Scientist: The target is an integrating conjugative element protein from Enterobacterales, possibly one domain of it: MKKIMIIGIGIFFTGITQGDATLIINVNAHAEAAMLPVSTPEMTPGIVSDRPLNLPGIGMLFLLGDDPTSVAWLTKNALQLKRHRAEGLAVNIKDIDDLQALRQLAPSVRISPASGSELSRRLQLFHYPVVLTDKALSQQLSHE

The starting design is a 90-residue minibinder: DSRREFLRSLFFVPSLRLLIRLIILFFYLESDNEDFDEELVEKGEEVEEYYEETGDKEEAVDMFYEFFSSLDDDYLGEDIKEVLREFVSN

Structure prediction before any mutation:
Amino acid sequence: MKKIMIIGIGIFFTGITQGDATLIINVNAHAEAAMLPVSTPEMTPGIVSDRPLNLPGIGMLFLLGDDPTSVAWLTKNALQLKRHRAEGLAVNIKDIDDLQALRQLAPSVRISPASGSELSRRLQLFHYPVVLTDKALSQQLSHE
Amino acid sequence: DSRREFLRSLFFVPSLRLLIRLIILFFYLESDNEDFDEELVEKGEEVEEYYEETGDKEEAVDMFYEFFSSLDDDYLGEDIKEVLREFVSN
Repeated sequence: MKKIMIIGIGIFFTGITQGDATLIINVNAHAEAAMLPVSTPEMTPGIVSDRPLNLPGIGMLFLLGDDPTSVAWLTKNALQLKRHRAEGLAVNIKDIDDLQALRQLAPSVRISPASGSELSRRLQLFHYPVVLTDKALSQQLSHE
Repeated sequence: DSRREFLRSLFFVPSLRLLIRLIILFFYLESDNEDFDEELVEKGEEVEEYYEETGDKEEAVDMFYEFFSSLDDDYLGEDIKEVLREFVSN
């Protein structure tokens, strides 16, 4: 019987985060739903001014929510995001239905739920949608 | 607090490409934006490329795990190794 092991007994003993046992045992097909809701109170929909970055190795990442601006942005940019092999973070999302609705707008672009709070604090990033590359933070995809 | 939440989210990332990129970003953020670790960046690119060419998840993750096993800076590296171990298990 392996149900306790699950979490590697993680609960039992890791205690590393005082972490919730349920987080540890939700690692498979339902793990994503267990992460929801994901909240980033530091970020809201809005305008993002372009600025340079120096983040070698991150490829193209984008952050968005499920608000109408993010939806329109994703629909408009889906092909370019695919072309660049961009990876998306849904940083304010309430449930799996809303996440799946986003994914249907750009089915060939991967979007994962994740807190954006650390990125917001460290990069002084307060609005989405936004694209991060090794050289720039922007709301518009570059033609370069 | 937000750092712990970010690190915890790495356990649920389903894409090795995204995971590698987020780990690189995590280490950059932990250095207070002073220096980017060129060896980490190069290793991450190597591992991502290997995985895209071969599809061999276990070997790709092992390559990245070995990098963190060689570091003297053990606190952050230990958290990342745990993330990598769980990624392979799923």

Where do they meet?

Colleague: Mainly, the binder's first two helices lie against the target's L55 to G59 loop, its strand residues L61, E87 and L89, and its S117 to L123 helix. All structures and outcomes here come from comparing computed models, not from measurements.

Scientist: Taking the start as the current lead, what does R21Y/D32Y do?

Colleague: Binder R21 rests against target I58, G59 and L61 and hydrogen-bonds to the M60 and R85 backbones; binder D32 has no steady contact. Computed binding goes down. In a shifted pose, Y21 bonds to the target's L55 backbone and Y32 to target R51, which apparently cannot make up for the arginine's bonds.

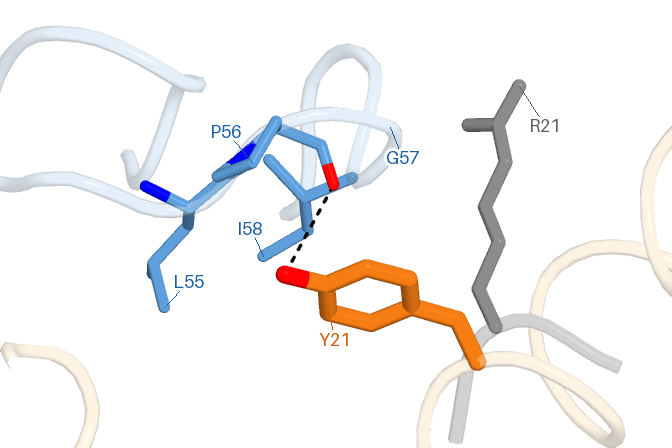
R21Y near target L55 to I58, with the old binder overlaid on the new pose, the old side chain gray, the new orange and target residues blue. These views use one predicted model apiece and draw its polar contacts as dashes; the discussion ignores those that don't recur across predictions.

Scientist: And S9F/V41M?

Colleague: Binder S9 grazes target M35, and V41 sits against target P56. This variant is predicted to bind far worse. No reliable pose emerges, so crowding by either larger side chain is only a guess.

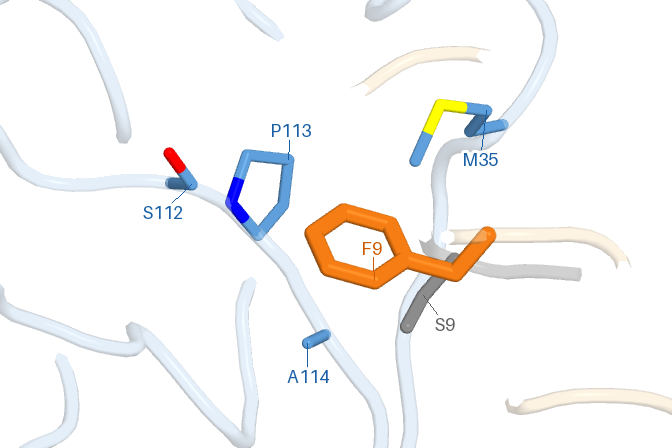
S9F beside target M35 and S112 to A114.

Scientist: What about S2A/P14I?

Colleague: Binder S2 hydrogen-bonds to target E118, while loop residue P14 brushes target S112. The modelled interaction gets stronger, making this the current lead. A2 lies against target S117 and E118, and I14 reaches target N28. Either replacement could improve the fit.

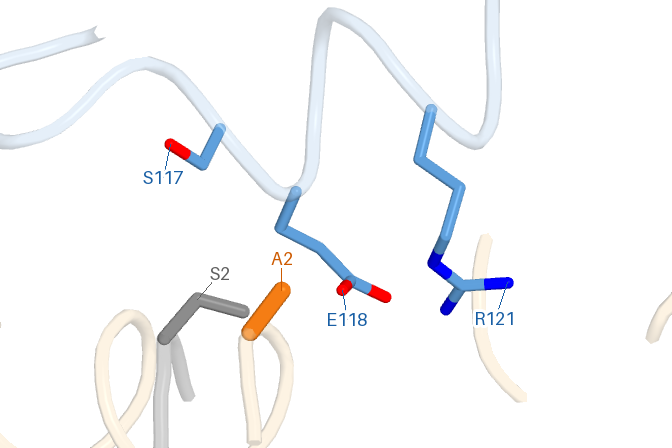
S2A beside target S117, E118 and R121.

Scientist: How does R21L/E30Y fare?

Colleague: Binder R21 holds the target's M60 and R85 backbones, and E30 sits near the like-charged target E118. The variant underperforms in silico. Y30 bonds to target E118 and L21 still touches target I58 and L61, but leucine's side chain cannot hydrogen-bond, which may explain the loss.

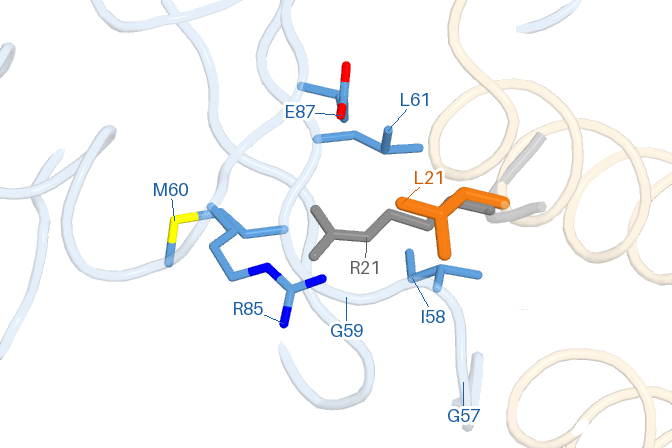
R21L among target G57 to L61, R85 and E87.

Scientist: And L10V/V88G?

Colleague: Neither binder residue, in helices 1 and 5, steadily touches the target. The pair is predicted to be harmful. The new residues make no steady contact either, but the pose shifts. Both favor helices less, so the binder's fold may suffer.

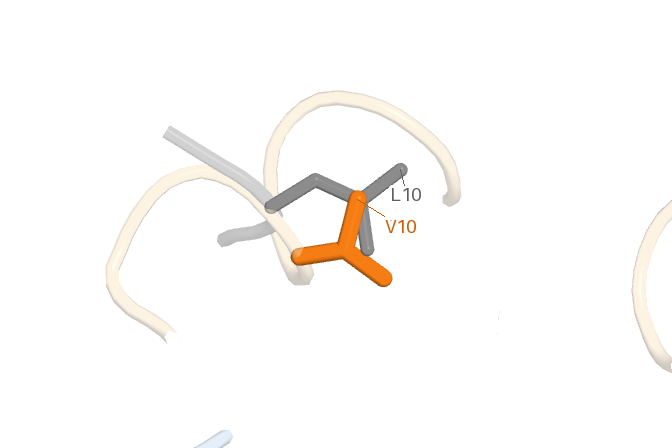
L10V, with no target residue close enough to draw.

Scientist: What happens with L18K/N90L?

Colleague: Binder L18 leans on target E87 and L89; the terminal N90 has no stable partner. Computed binding goes down sharply. There is no dependable pose, though burying a charge near target L89 could be costly.

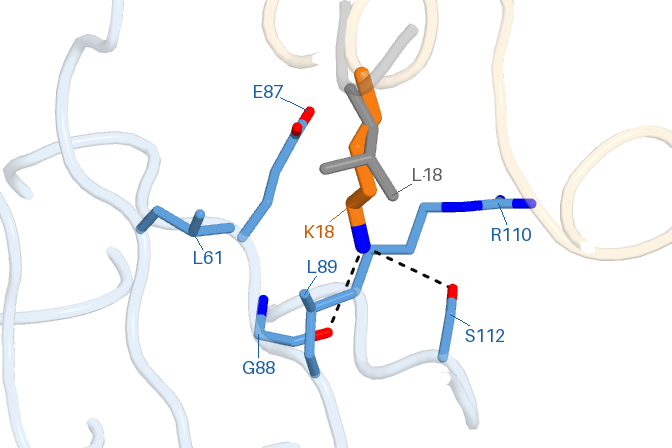
L18K near target L61, E87, L89 and R110.

Scientist: And with R8I/R17Y?

Colleague: Binder R8 has no lasting contact, while R17 touches target R85 and forms a salt bridge with E87. The modelled interaction gets much weaker. Losing that bridge is a plausible cause, but no trustworthy pose shows it.

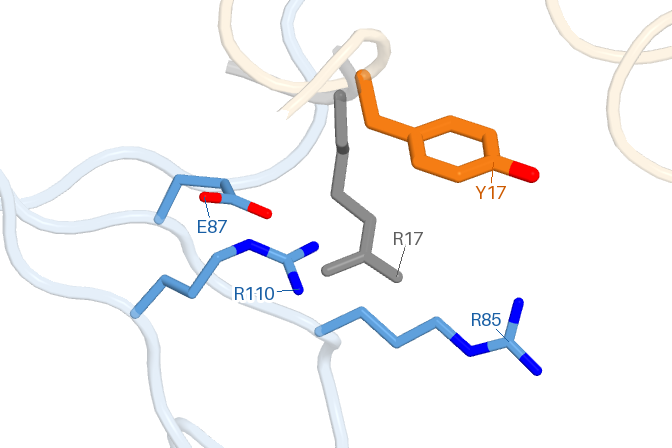
R17Y beside target R85, E87 and R110.

Scientist: What does R3N/R17K do?

Colleague: Binder R3 bonds through its backbone to target E118, and R17 pairs with target E87. The variant is predicted to bind worse. N3 bonds to target R122, while K17 only skims target R85 and E87. Positive charge alone may not replace arginine's reach and geometry.

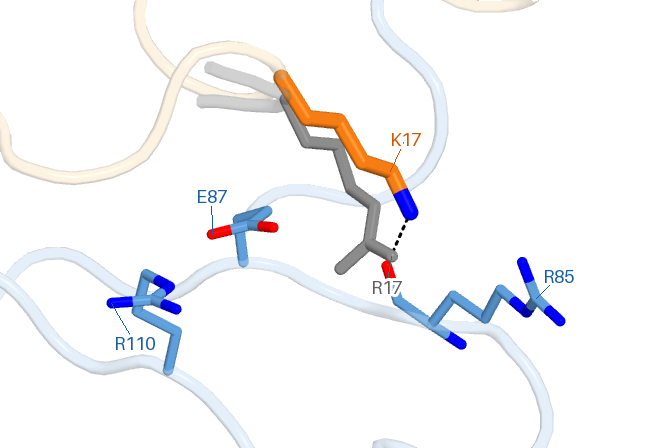
R17K beside target R85, E87 and R110.

Scientist: How about L29I/E86Y?

Colleague: Binder L29 lies against target R122 and bonds to it through the backbone; binder E86 has no steady contact. This underperforms badly in silico. No pose is reliable, but isoleucine, branching close to the backbone, may fit helix 2 poorly.

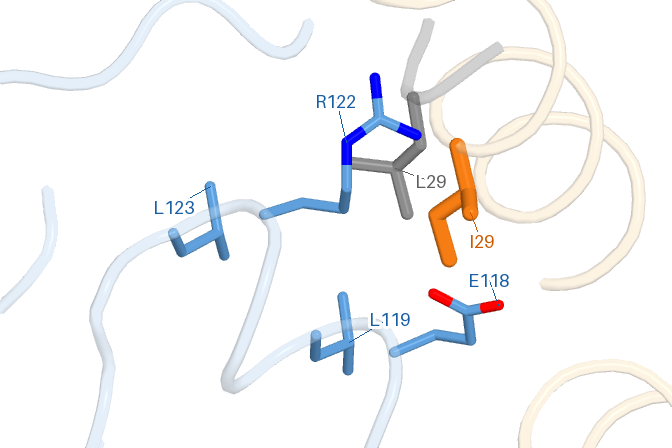
L29I near target E118, L119, R122 and L123.

Scientist: And F12S/N90V?

Colleague: Binder F12 covers target M35, and N90 has no regular partner. Computed binding goes down. S12 hardly reaches that methionine and V90 gains no contact, suggesting the cost is lost hydrophobic packing.

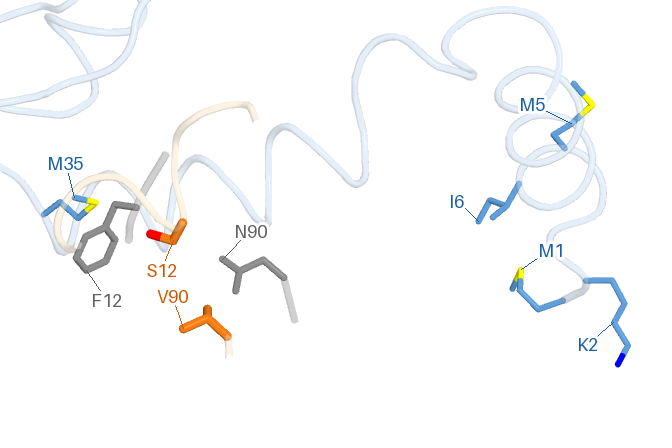
F12S/N90V with target M1, K2, M5, I6 and M35.

Scientist: What about L18A/Y28A?

Colleague: In binder helix 2, L18 touches target E87 and L89, and Y28 touches target L55. The variant outperforms in silico and becomes the current lead. A18 keeps target E87, A28 grazes target L55, and binder I14 gains a backbone bond to target S112. Smaller side chains may let the binder settle differently.

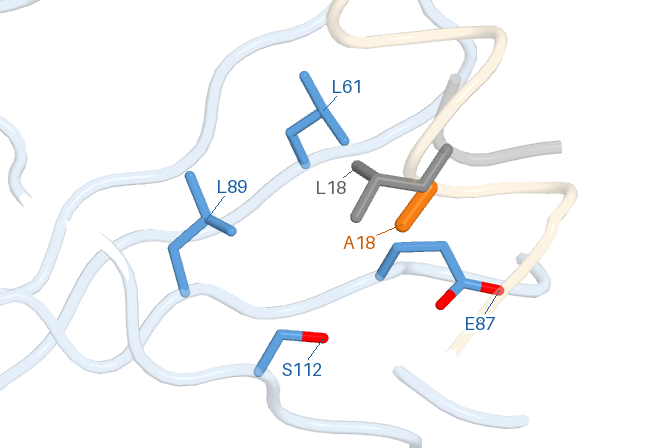
L18A near target L61, E87, L89 and S112.

Scientist: How does F6N/V41F fare?

Colleague: Binder F6 rests on target E118, and V41, in helix 3, on target P56 and G57. The pair is predicted to be very harmful. Without a credible pose, lost aromatic packing and excess bulk against the target loop both remain possible.

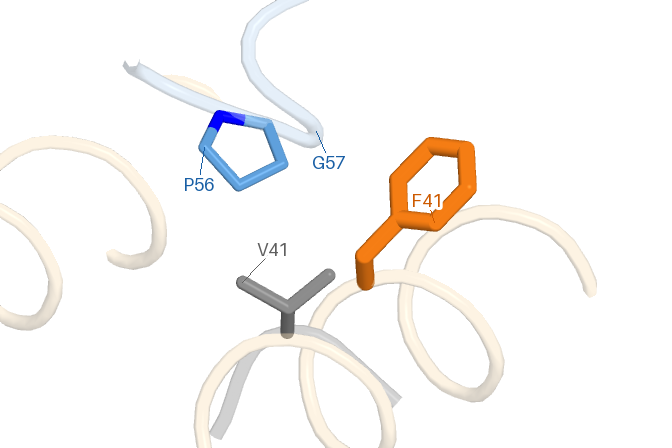
V41F beside target P56 and G57.

Scientist: And L29F/G77I?

Colleague: Binder L29 now touches target R122 and L123; G77, in helix 5, has no steady contact. Computed binding goes up greatly, and this becomes the current lead. F29 spans target E118, L119, R122 and L123, with a backbone bond to R122. The ring probably fills this surface better, although I77, still without contacts, could help by stabilizing its helix.

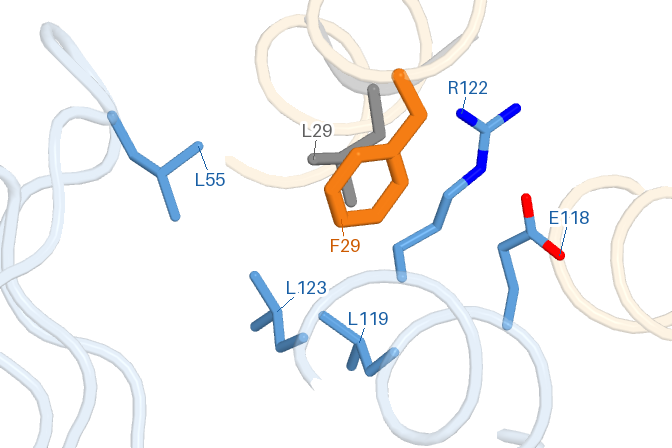
L29F near target L55, E118, L119, R122 and L123.

Scientist: What does E5R/V88G do?

Colleague: Binder E5 brushes target S115, and V88 has no stable partner. The modelled interaction gets weaker. R5 gains a salt bridge with target E42 and a hydrogen bond to S117, so its contacts don't explain the loss. Glycine may loosen helix 5.

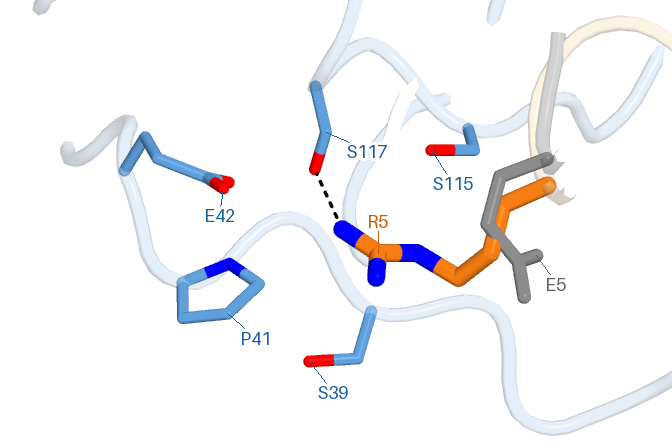
E5R near target E42, S115 and S117.

Scientist: And F11V/D73S?

Colleague: Neither F11, in binder helix 1, nor loop residue D73 steadily meets the target. The variant is predicted to bind worse. The replacements gain no contacts, and binder A2 and R3 let go of target E118, suggesting an indirect effect on helix placement.

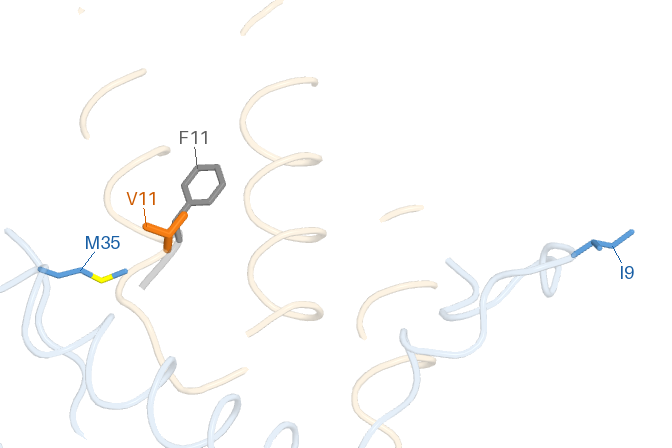
F11V with target I9 and M35.

Scientist: How about F29L/E86A?

Colleague: Binder F29 covers target E118, L119, R122 and L123; binder E86 has no lasting contact. This underperforms in silico. L29 keeps only target R122 and L123, supporting the ring's value, though the second replacement prevents a clean comparison.

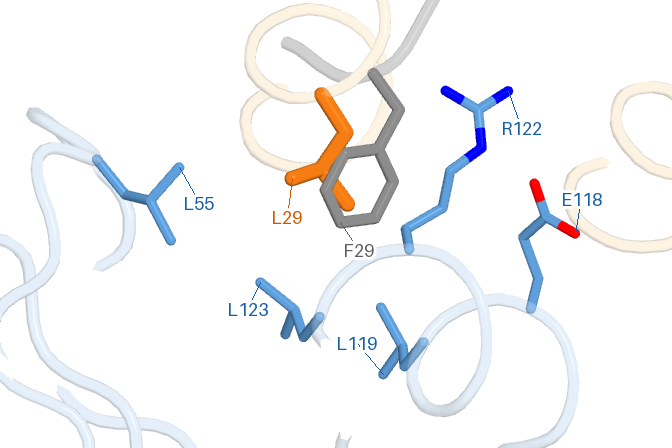
F29L near target L55, E118, L119, R122 and L123.

Scientist: What happens with L10V/I24N?

Colleague: Binder L10 has no steady contact, and I24 lies on target G57. Computed binding goes down steeply. N24 adds a bond to that glycine's backbone, but binder A2 and R3 lose target E118. Burying a polar group or disturbing helix 1 could be responsible.

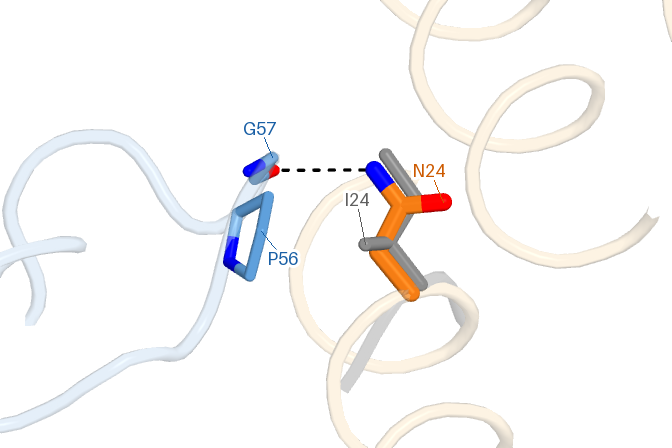
I24N beside target P56 and G57, with the old binder overlaid on the new pose.

Scientist: And E5R/L10V?

Colleague: Binder E5 skims target S115, and L10 lacks a regular partner. The pair is predicted to bind much worse. R5 forms a salt bridge with target E118 but approaches the positive R121, and binder A2 and R3 again lose their hold. Every variant containing L10V loses ground, which casts suspicion on it without isolating it.

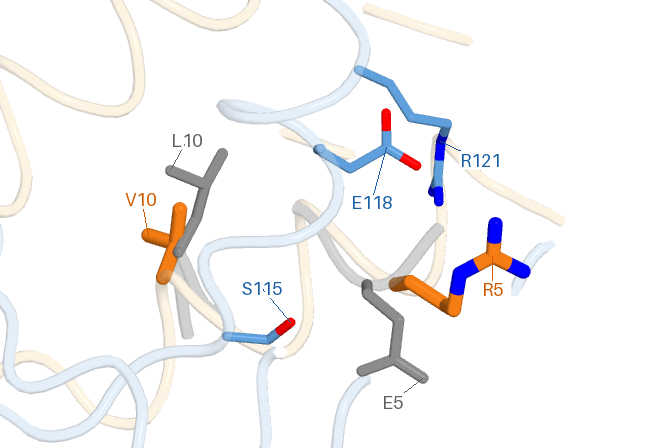
E5R/L10V with target S115, E118 and R121.

Scientist: Which design is best overall?

Colleague: The one carrying S2A/P14I/L18A/Y28A/L29F/G77I, predicted to bind far better than the start, with a confidently modelled interface: DARREFLRSLFFVISLRALIRLIILFFAFESDNEDFDEELVEKGEEVEEYYEETGDKEEAVDMFYEFFSSLDDDYLIEDIKEVLREFVSN

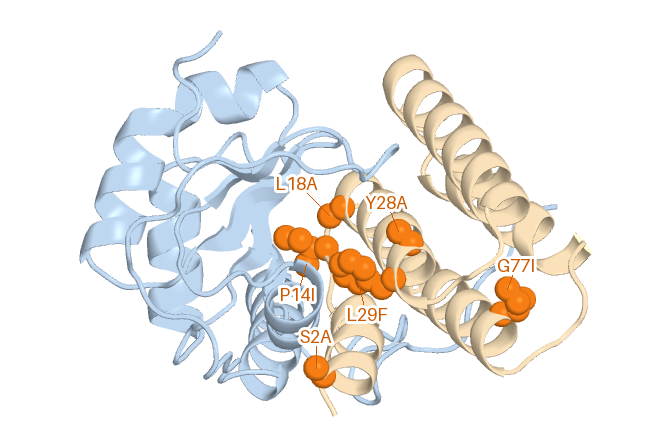
The final complex, with the target pale blue, the binder pale orange and side chains that differ from the start as orange spheres.

Scientist: What does this target want from a binder?

Colleague: The predictions favor an interface carried by binder helix 2: arginine at 17 to pair with target E87, arginine at 21 to bond to the target's M60 and R85 backbones, and phenylalanine at 29 against the target helix. Alanines at 18 and 28 are favored together. Around these, binder F6 and F12 supply aromatic packing on target E118 and M35, while binder I24, L25 and V41 lay aliphatic side chains along the target loop.

Since the replacements come in pairs, individual roles remain inferences. Still, the models argue against replacing either arginine, putting lysine at 18 or isoleucine at 29, enlarging 41, or making 6, 12 or 24 polar. They also favor keeping binder L10 and V88, which may support the fold that holds these contacts in place.